# Designing a minibinder against an HxlR family regulator

The target is an HxlR family transcriptional regulator from Bacillota.

Target sequence: MERNAASVRAADERLDALLGHRGAATVSLLFALSDGAKRFGVLRSQMGRMSQKTLVAELRALEQLGAVERIVFAEIPPRVEYSLTAAGEELVPLLRAVETWCARRTGRVE

Starting binder, 67 residues: MRNYNPRAQKILKEAKKVVKKYFKHLKAVTDEDDFFAYLNANVPVPDEDFDDFRNMVKELFEEVQAA

Predicted starting complex, target first:
Amino acid sequence: MERNAASVRAADERLDALLGHRGAATVSLLFALSDGAKRFGVLRSQMGRMSQKTLVAELRALEQLGAVERIVFAEIPPRVEYSLTAAGEELVPLLRAVETWCARRTGRVE
Amino acid sequence: MRNYNPRAQKILKEAKKVVKKYFKHLKAVTDEDDFFAYLNANVPVPDEDFDDFRNMVKELFEEVQAA
């Protein structure tokens, strides 16, 4: 029987990777990968001089979410790239829709 | 920064093994971020040890480039 206010279903905690304190940076990282796999240094440059520590943490969160995969190419010189998984590719248009909704609210107000 | 705690010393030992094993390939890496990404892919590092690891990798990169 009991319906209680405390039983309002909490959002899936995995959403914290996308919507939490650093969610904007995490979403931006997904967008940066939407046009192809990239090396770590390229991503760091595109993220406005994000620290190595922060970028590693964000990429790890996206890997754990299943949205991003790390690819190690055994070549000379060795190369590490990050790419969207199929799940990550599905997620991108959903996040773009949310971003569009946000833009409609503000009308580019600072 | 050279005197790491015991946990970080283990991480350093693993990082040195990777550099030694793949020295010829890693010497060809000219971008520090690419060198870092490769080491981070091959050496598991807990969040609490990340700053030490970053310093280790920077030092290893400089040593490899100088060799």

Every structure here is computed, and every effect on binding is a judgement from a model's assessment of the interface, not a measurement.

## Helix 2 and its neighbours

Round 1 makes three replacements in the starting binder, our first baseline: Phe36Asn, Ala37Tyr and Asp47Gln. In helix 2, Phe36 rests against the target's Phe40, Gln52 and Val56, and Ala37 against its Phe40 and Val80. Asp47, in helix 3, forms a salt bridge with target Arg60. The variant comes out far behind in the prediction, and the model cannot place it reliably. Lost hydrophobic surface, crowding and a missing charge could each contribute.

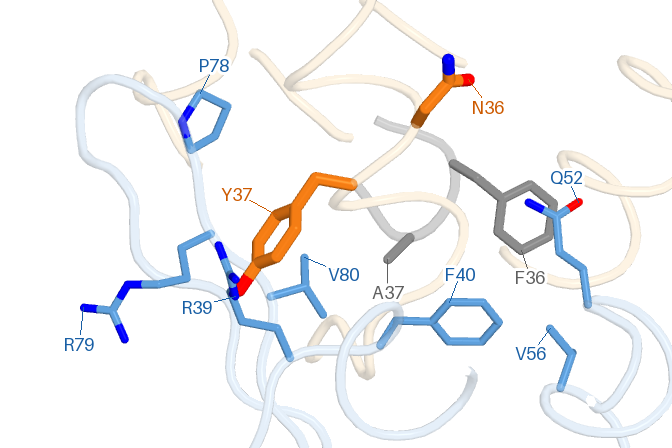
Ala37Tyr and Phe36Asn, laid onto the earlier pose near target Phe40, Gln52, Val56 and Val80, with old side chains gray, new ones orange and target residues blue. Here and below, any dashes link polar atoms that lie close in one sampled model; a bond that most other predictions lack is treated as absent in the text.

Round 2 tests Tyr38Leu. This helix 2 tyrosine lies on a nonpolar target patch made of Val72, Pro78 and Val80. Predicted binding is much weaker, with no dependable pose. Leucine is hydrophobic too, but it probably cannot cover the patch as a flat ring does.

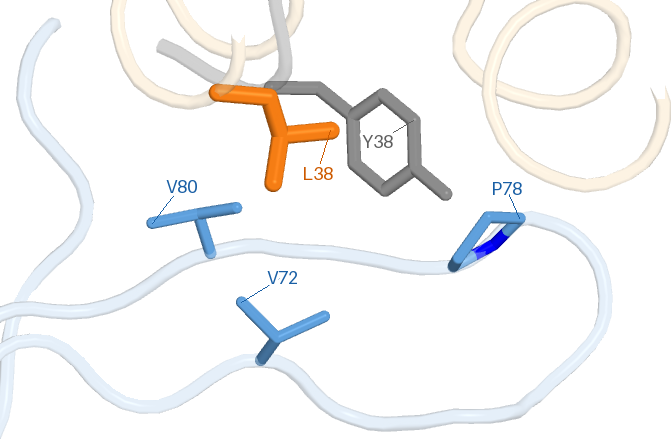
Tyr38Leu beside target Val72, Pro78 and Val80.

In round 3, Ala37Leu enlarges the methyl group that meets target Phe40 and Val80. The modelled interface deteriorates sharply, and no convincing arrangement emerges. The helix likely sits too close to the target here to admit a larger side chain.

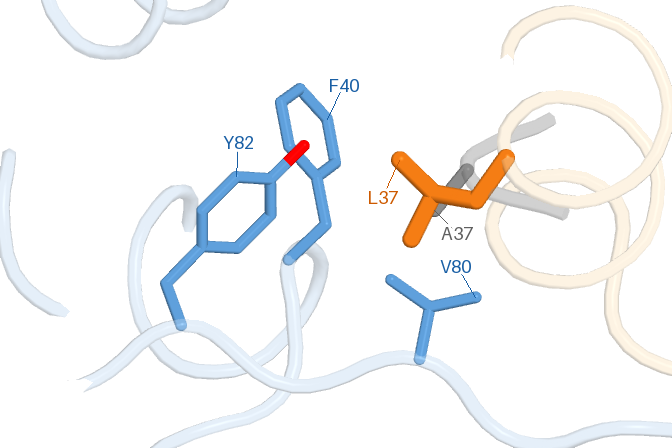
Ala37Leu with target Phe40, Val80 and Tyr82.

Round 4 introduces Asp33Gln in helix 2. The aspartate nestles against target Phe40, Gly41 and Arg44, forming a salt bridge with Arg44 and a hydrogen bond to Gln52. The result is a poorer predicted binder whose placement is uncertain. Glutamine can hydrogen bond, but it is longer and neutral, so it presumably serves the arginine less well.

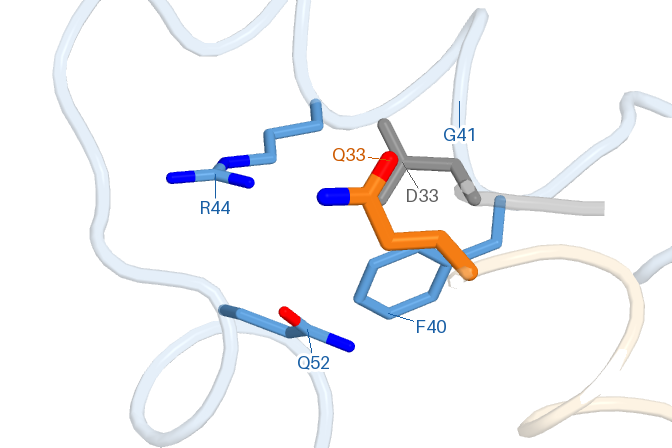
Asp33Gln among target Phe40, Gly41, Arg44 and Gln52.

Round 5 combines His25Glu, Ala37Val and Phe50Ala. His25, in helix 1, leans on the target loop at Glu75, Ile76 and Pro78. Ala37 meets target Phe40 and Val80, while Phe50, in helix 3, covers target Gln52, Lys53 and Val56. Together the replacements are predicted to destabilize the complex greatly, leaving no trustworthy pose. Repulsion from Glu75, crowding at binder position 37 and the missing ring are all plausible causes.

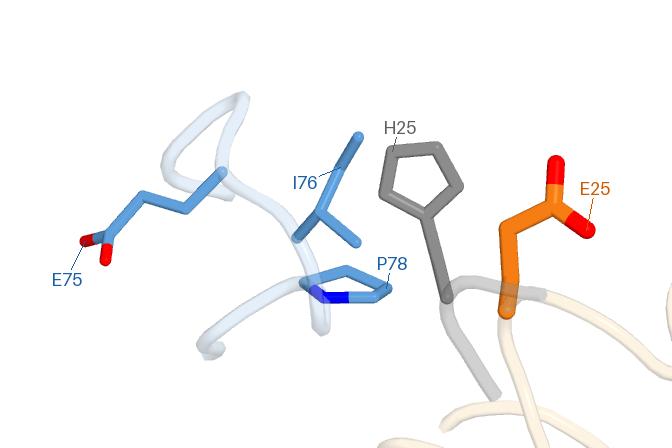
His25Glu next to target Glu75, Ile76 and Pro78.

## The target patch around Val72 and Pro78

Round 6, Tyr38Phe, removes the hydroxyl from the ring lying on target Val72, Pro78 and Val80. Predicted binding is much stronger, and this design becomes the baseline. Phenylalanine touches the same residues, so the contacts alone do not explain the gain. One inference is that the patch suits the ring but offers little to a hydroxyl, which is costly to withdraw from water.

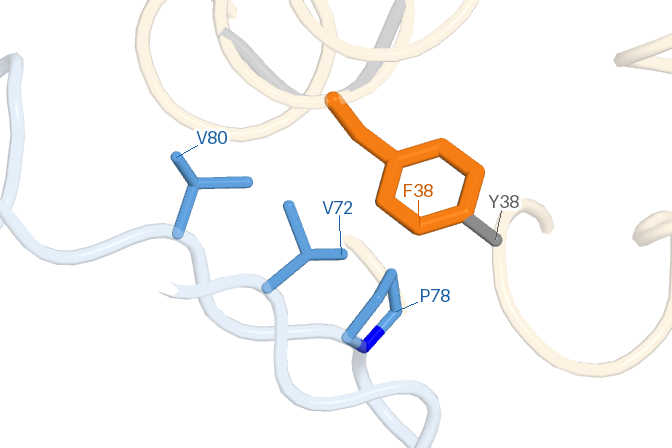
Tyr38Phe against target Val72, Pro78 and Val80.

Round 7 brings Leu26Phe, Phe38Trp and Asp51Glu. Phe38 covers the Val72 patch, Leu26 in helix 1 only grazes target Pro78, and Asp51 in helix 3 brushes target Lys53. This variant falls far behind in the prediction. Trp38 keeps Val72 and Pro78 but trades Val80 for Ala74, and binder Ala41 loses target Arg70. Phe26 finds no lasting partner, while Glu51 still brushes Lys53. The larger ring may displace helix 2, though its effect is not isolated.

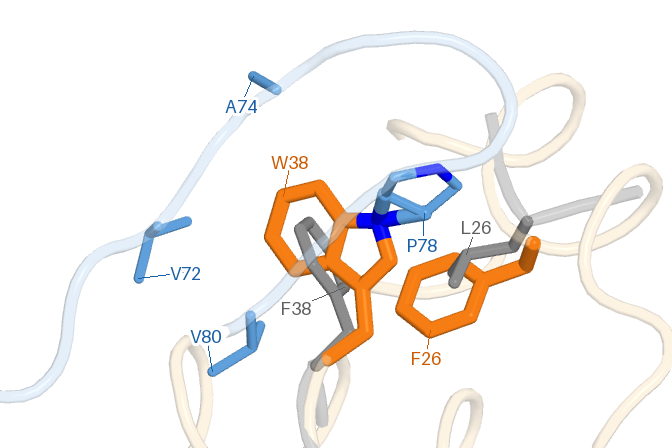
Phe38Trp and Leu26Phe near target Val72, Ala74, Pro78 and Val80.

In round 8, Phe38Ile puts a branched aliphatic group in place of the ring on target Val72, Pro78 and Val80. It is a far poorer predicted binder, and the model settles on no reliable pose. As with leucine, hydrophobicity seems insufficient without the right shape.

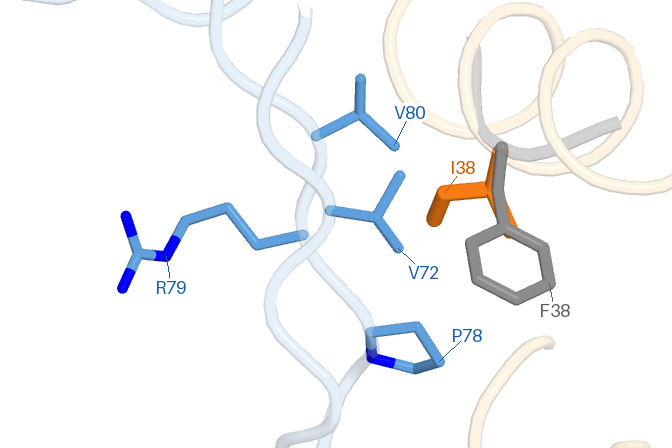
Phe38Ile with target Val72, Pro78 and Val80.

## Across the binder's helical face

Round 9 joins Leu26Met, Phe36Trp and Asp47Gln. In the baseline, Leu26 skims target Pro78, Phe36 contacts target Phe40, Gln52 and Val56, and Asp47 pairs with target Arg60. The modelled interface deteriorates greatly. Trp36 keeps the same neighbours, Met26 has no consistent contact, and Gln47 merely skims target Lys53, Ala57 and Arg60. Binder Asp33 also loses its packing against Arg44 and its hydrogen bond to Gln52. Either the lost salt bridge or a shift caused by tryptophan could be responsible.

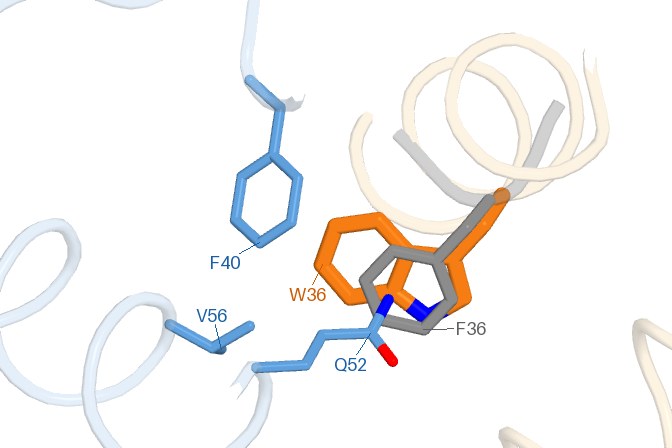
Phe36Trp facing target Phe40, Gln52 and Val56.

Round 10 tries Ala28Ser, Phe50Tyr and Asn55Glu. Ala28, in helix 1, sits against target Pro77, and Phe50 spans target Gln52, Lys53 and Val56. Asn55, in helix 3, has no regular partner. Predicted binding weakens considerably. Ser28 retains Pro77 and Glu55 stays free, but Tyr50 holds only Val56. The added hydroxyl may move the ring, although the other replacements could share the blame.

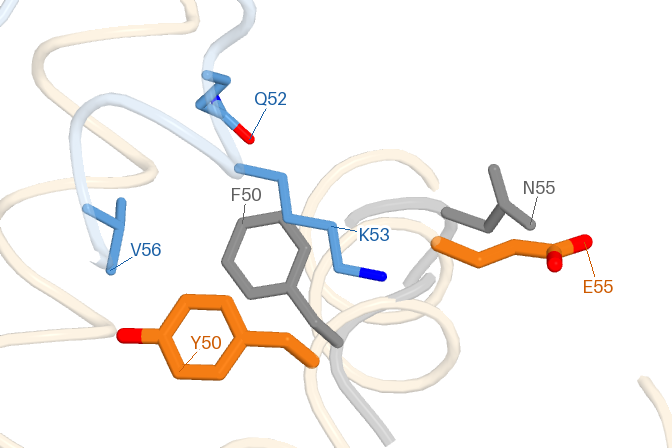
Phe50Tyr and Asn55Glu, with target Gln52, Lys53 and Val56.

Round 11 makes Asn40His in helix 2, where the asparagine lightly touches target Val56 and Arg70. The prediction is essentially unchanged, so the baseline keeps asparagine. Histidine settles more fully against Val56 but no longer reaches Arg70, suggesting that an extra packing contact need not bring a net benefit.

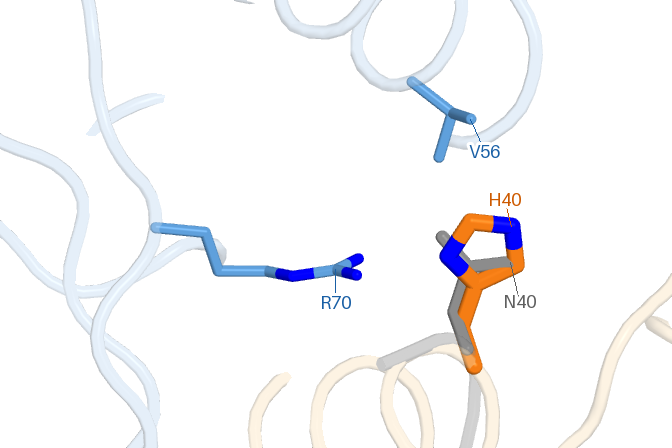
Asn40His near target Val56 and Arg70.

Round 12 tests Tyr22Glu, at a helix 1 residue that only brushes target Ala74. The replacement is predicted to destabilize the complex substantially. Glu22 makes no persistent contact, and binder His25 loses target Glu75, although binder Arg54 moves against target Gln52. Tyrosine may support helix 1 beside the target loop, or the new negative charge may be unwelcome near Glu75.

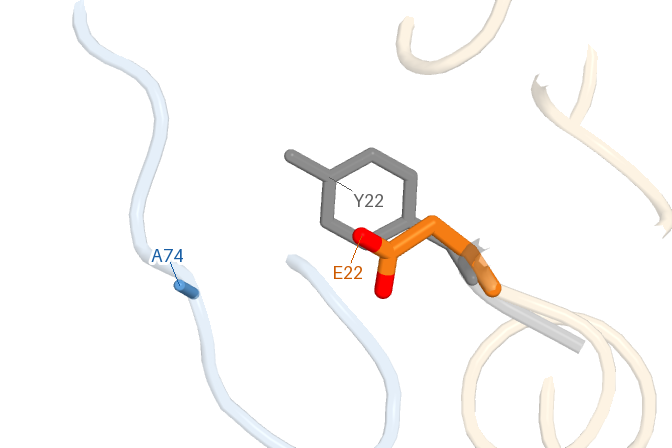
Tyr22Glu and target Ala74.

In round 13, Phe38Thr exchanges the ring on target Val72, Pro78 and Val80 for a small polar group. The design comes out far behind in the prediction. Threonine reaches only Pro78, and binder His25 again loses target Glu75. The side chain appears too short to span the patch.

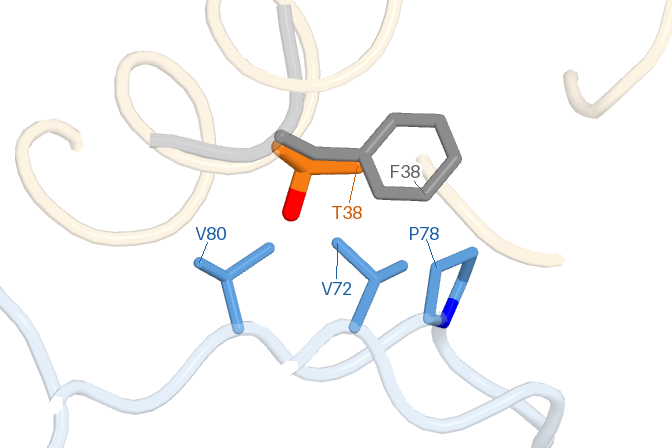
Phe38Thr beside target Val72, Pro78 and Val80.

Round 14 combines Ala28Leu, Asn40Ile and Ala41Asp. Ala28 contacts target Pro77, Asn40 skirts target Val56 and Arg70, and Ala41 in helix 2 rests on Arg70. This is a much poorer predicted binder, without a credible pose. An aspartate near arginine might seem attractive, but both alanines may occupy tight spaces. The individual effects cannot be separated.

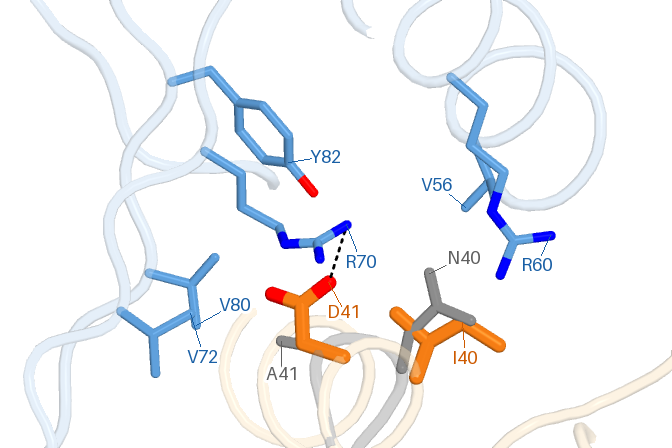
Ala41Asp and Asn40Ile near target Val56, Arg60, Arg70 and Val72.

Round 15, Ala37Gly, deletes the methyl group facing target Phe40 and Val80. Predicted binding is far weaker. Glycine hardly reaches either residue, though binder Ala41 now contacts Val80. Given the larger replacements tried earlier, alanine seems to fill this space closely, and it also favors a helix more than glycine does.

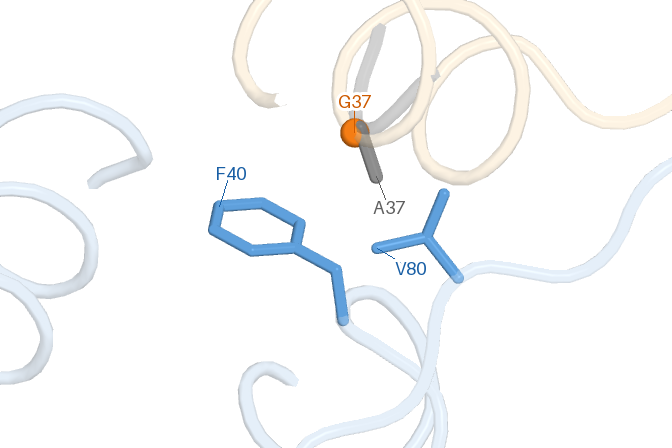
Ala37Gly opposite target Phe40 and Val80.

## Helix 3 and target Gln52

Round 16 makes Arg54Phe in helix 3, where the baseline's arginine has only glancing contact with target Gln52. The modelled interface deteriorates severely. Phenylalanine gets no firmer hold, and binder Phe50 loses its contact with Gln52. A rigid ring that offers no hydrogen bond probably suits this polar edge badly.

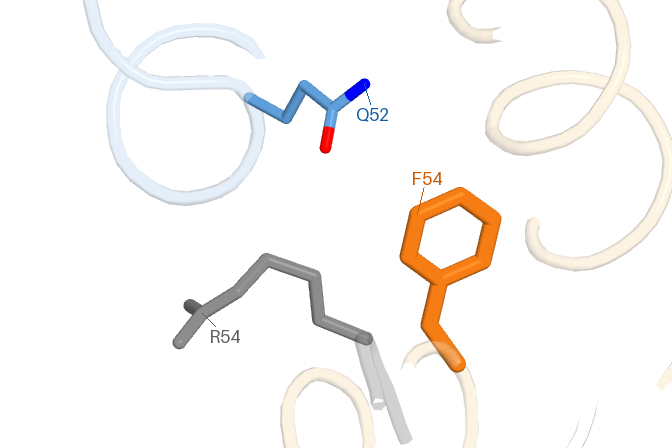
Arg54Phe near target Gln52.

Round 17 makes Asp51Glu, Arg54Gln and Glu63Ile, all in helix 3. Asp51 grazes target Lys53, Arg54 grazes target Gln52, and Glu63 has no stable target contact. The variant comes out ahead in the prediction, and all three replacements enter the baseline. Gln54 forms a hydrogen bond to Gln52, while Glu51 still grazes Lys53 and Ile63 remains without a partner. The pairing of amides is a plausible source of the gain, but no variant tests it alone.

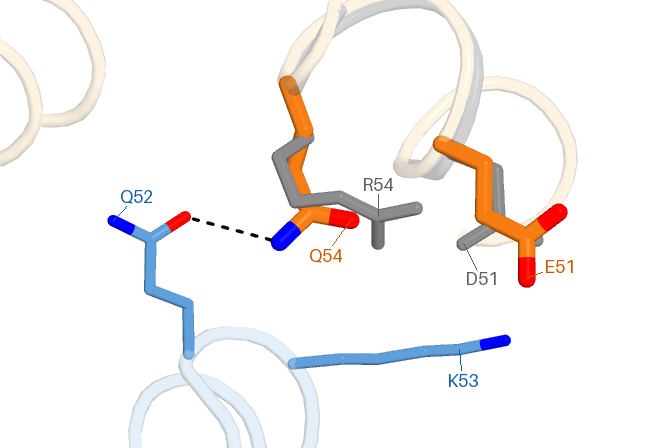
Arg54Gln and Asp51Glu with target Gln52 and Lys53.

Round 18, Glu62Lys, reverses the charge of a helix 3 residue that makes no sustained target contact. Predicted binding stays about level, and the baseline keeps glutamate. Lysine also stays clear of the target, which probably explains the indifference.

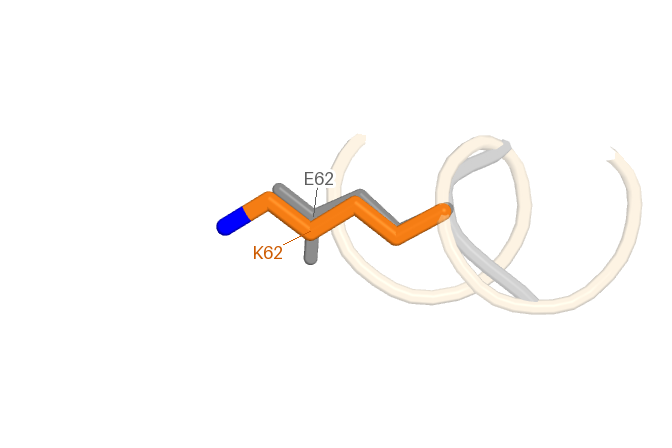
Glu62Lys, with no target residue close enough to draw.

## The whole interface

The best design is the one from round 17, carrying Tyr38Phe, Asp51Glu, Arg54Gln and Glu63Ile. It is a far better predicted binder than the start, and its interface is modelled with confidence.

Final binder: MRNYNPRAQKILKEAKKVVKKYFKHLKAVTDEDDFFAFLNANVPVPDEDFEDFQNMVKELFEIVQAA

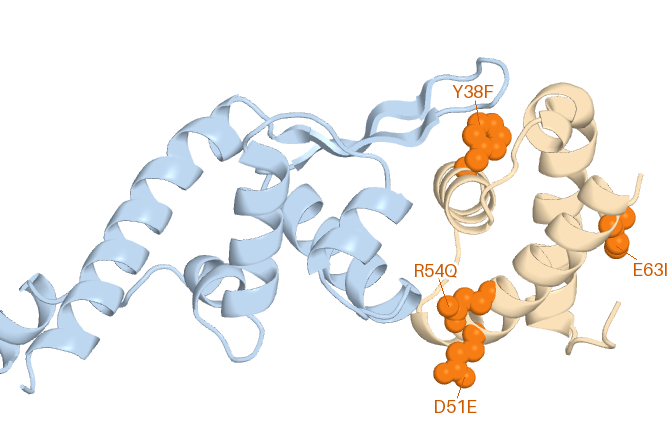
The final complex, with the target pale blue, the binder pale orange and side chains that differ from the start as orange spheres.

The predictions favor a closely fitted nonpolar centre on binder helix 2. Position 38 does best with phenylalanine across target Val72, Pro78 and Val80, and position 37 with alanine against target Phe40 and Val80. Binder Phe36 and Phe50 cover the target around Gln52 and Val56. Binder Ala28 and Ala41 meet target Pro77 and Arg70, although these four positions were changed only in combinations.

Around that centre, the models favor acidic side chains facing the target's arginines: Asp33 with Arg44, Asp34 with Arg39 and Asp47 with Arg60. Only Asp33 was tested alone. Binder Gln54 offers an amide to target Gln52. Binder Lys24, His25 and Val29 hold the target loop from Ala74 to Pro78, with His25 hydrogen bonding to the backbone of Ala74.

The predictions argue against growing or shrinking the binder's Ala37, putting a hydroxyl or a non-aromatic side chain at position 38, exchanging Asp33 for glutamine, and placing glutamate at 22 or phenylalanine at 54. Those last two cases show that even a residue with little direct contact can matter to the modelled complex.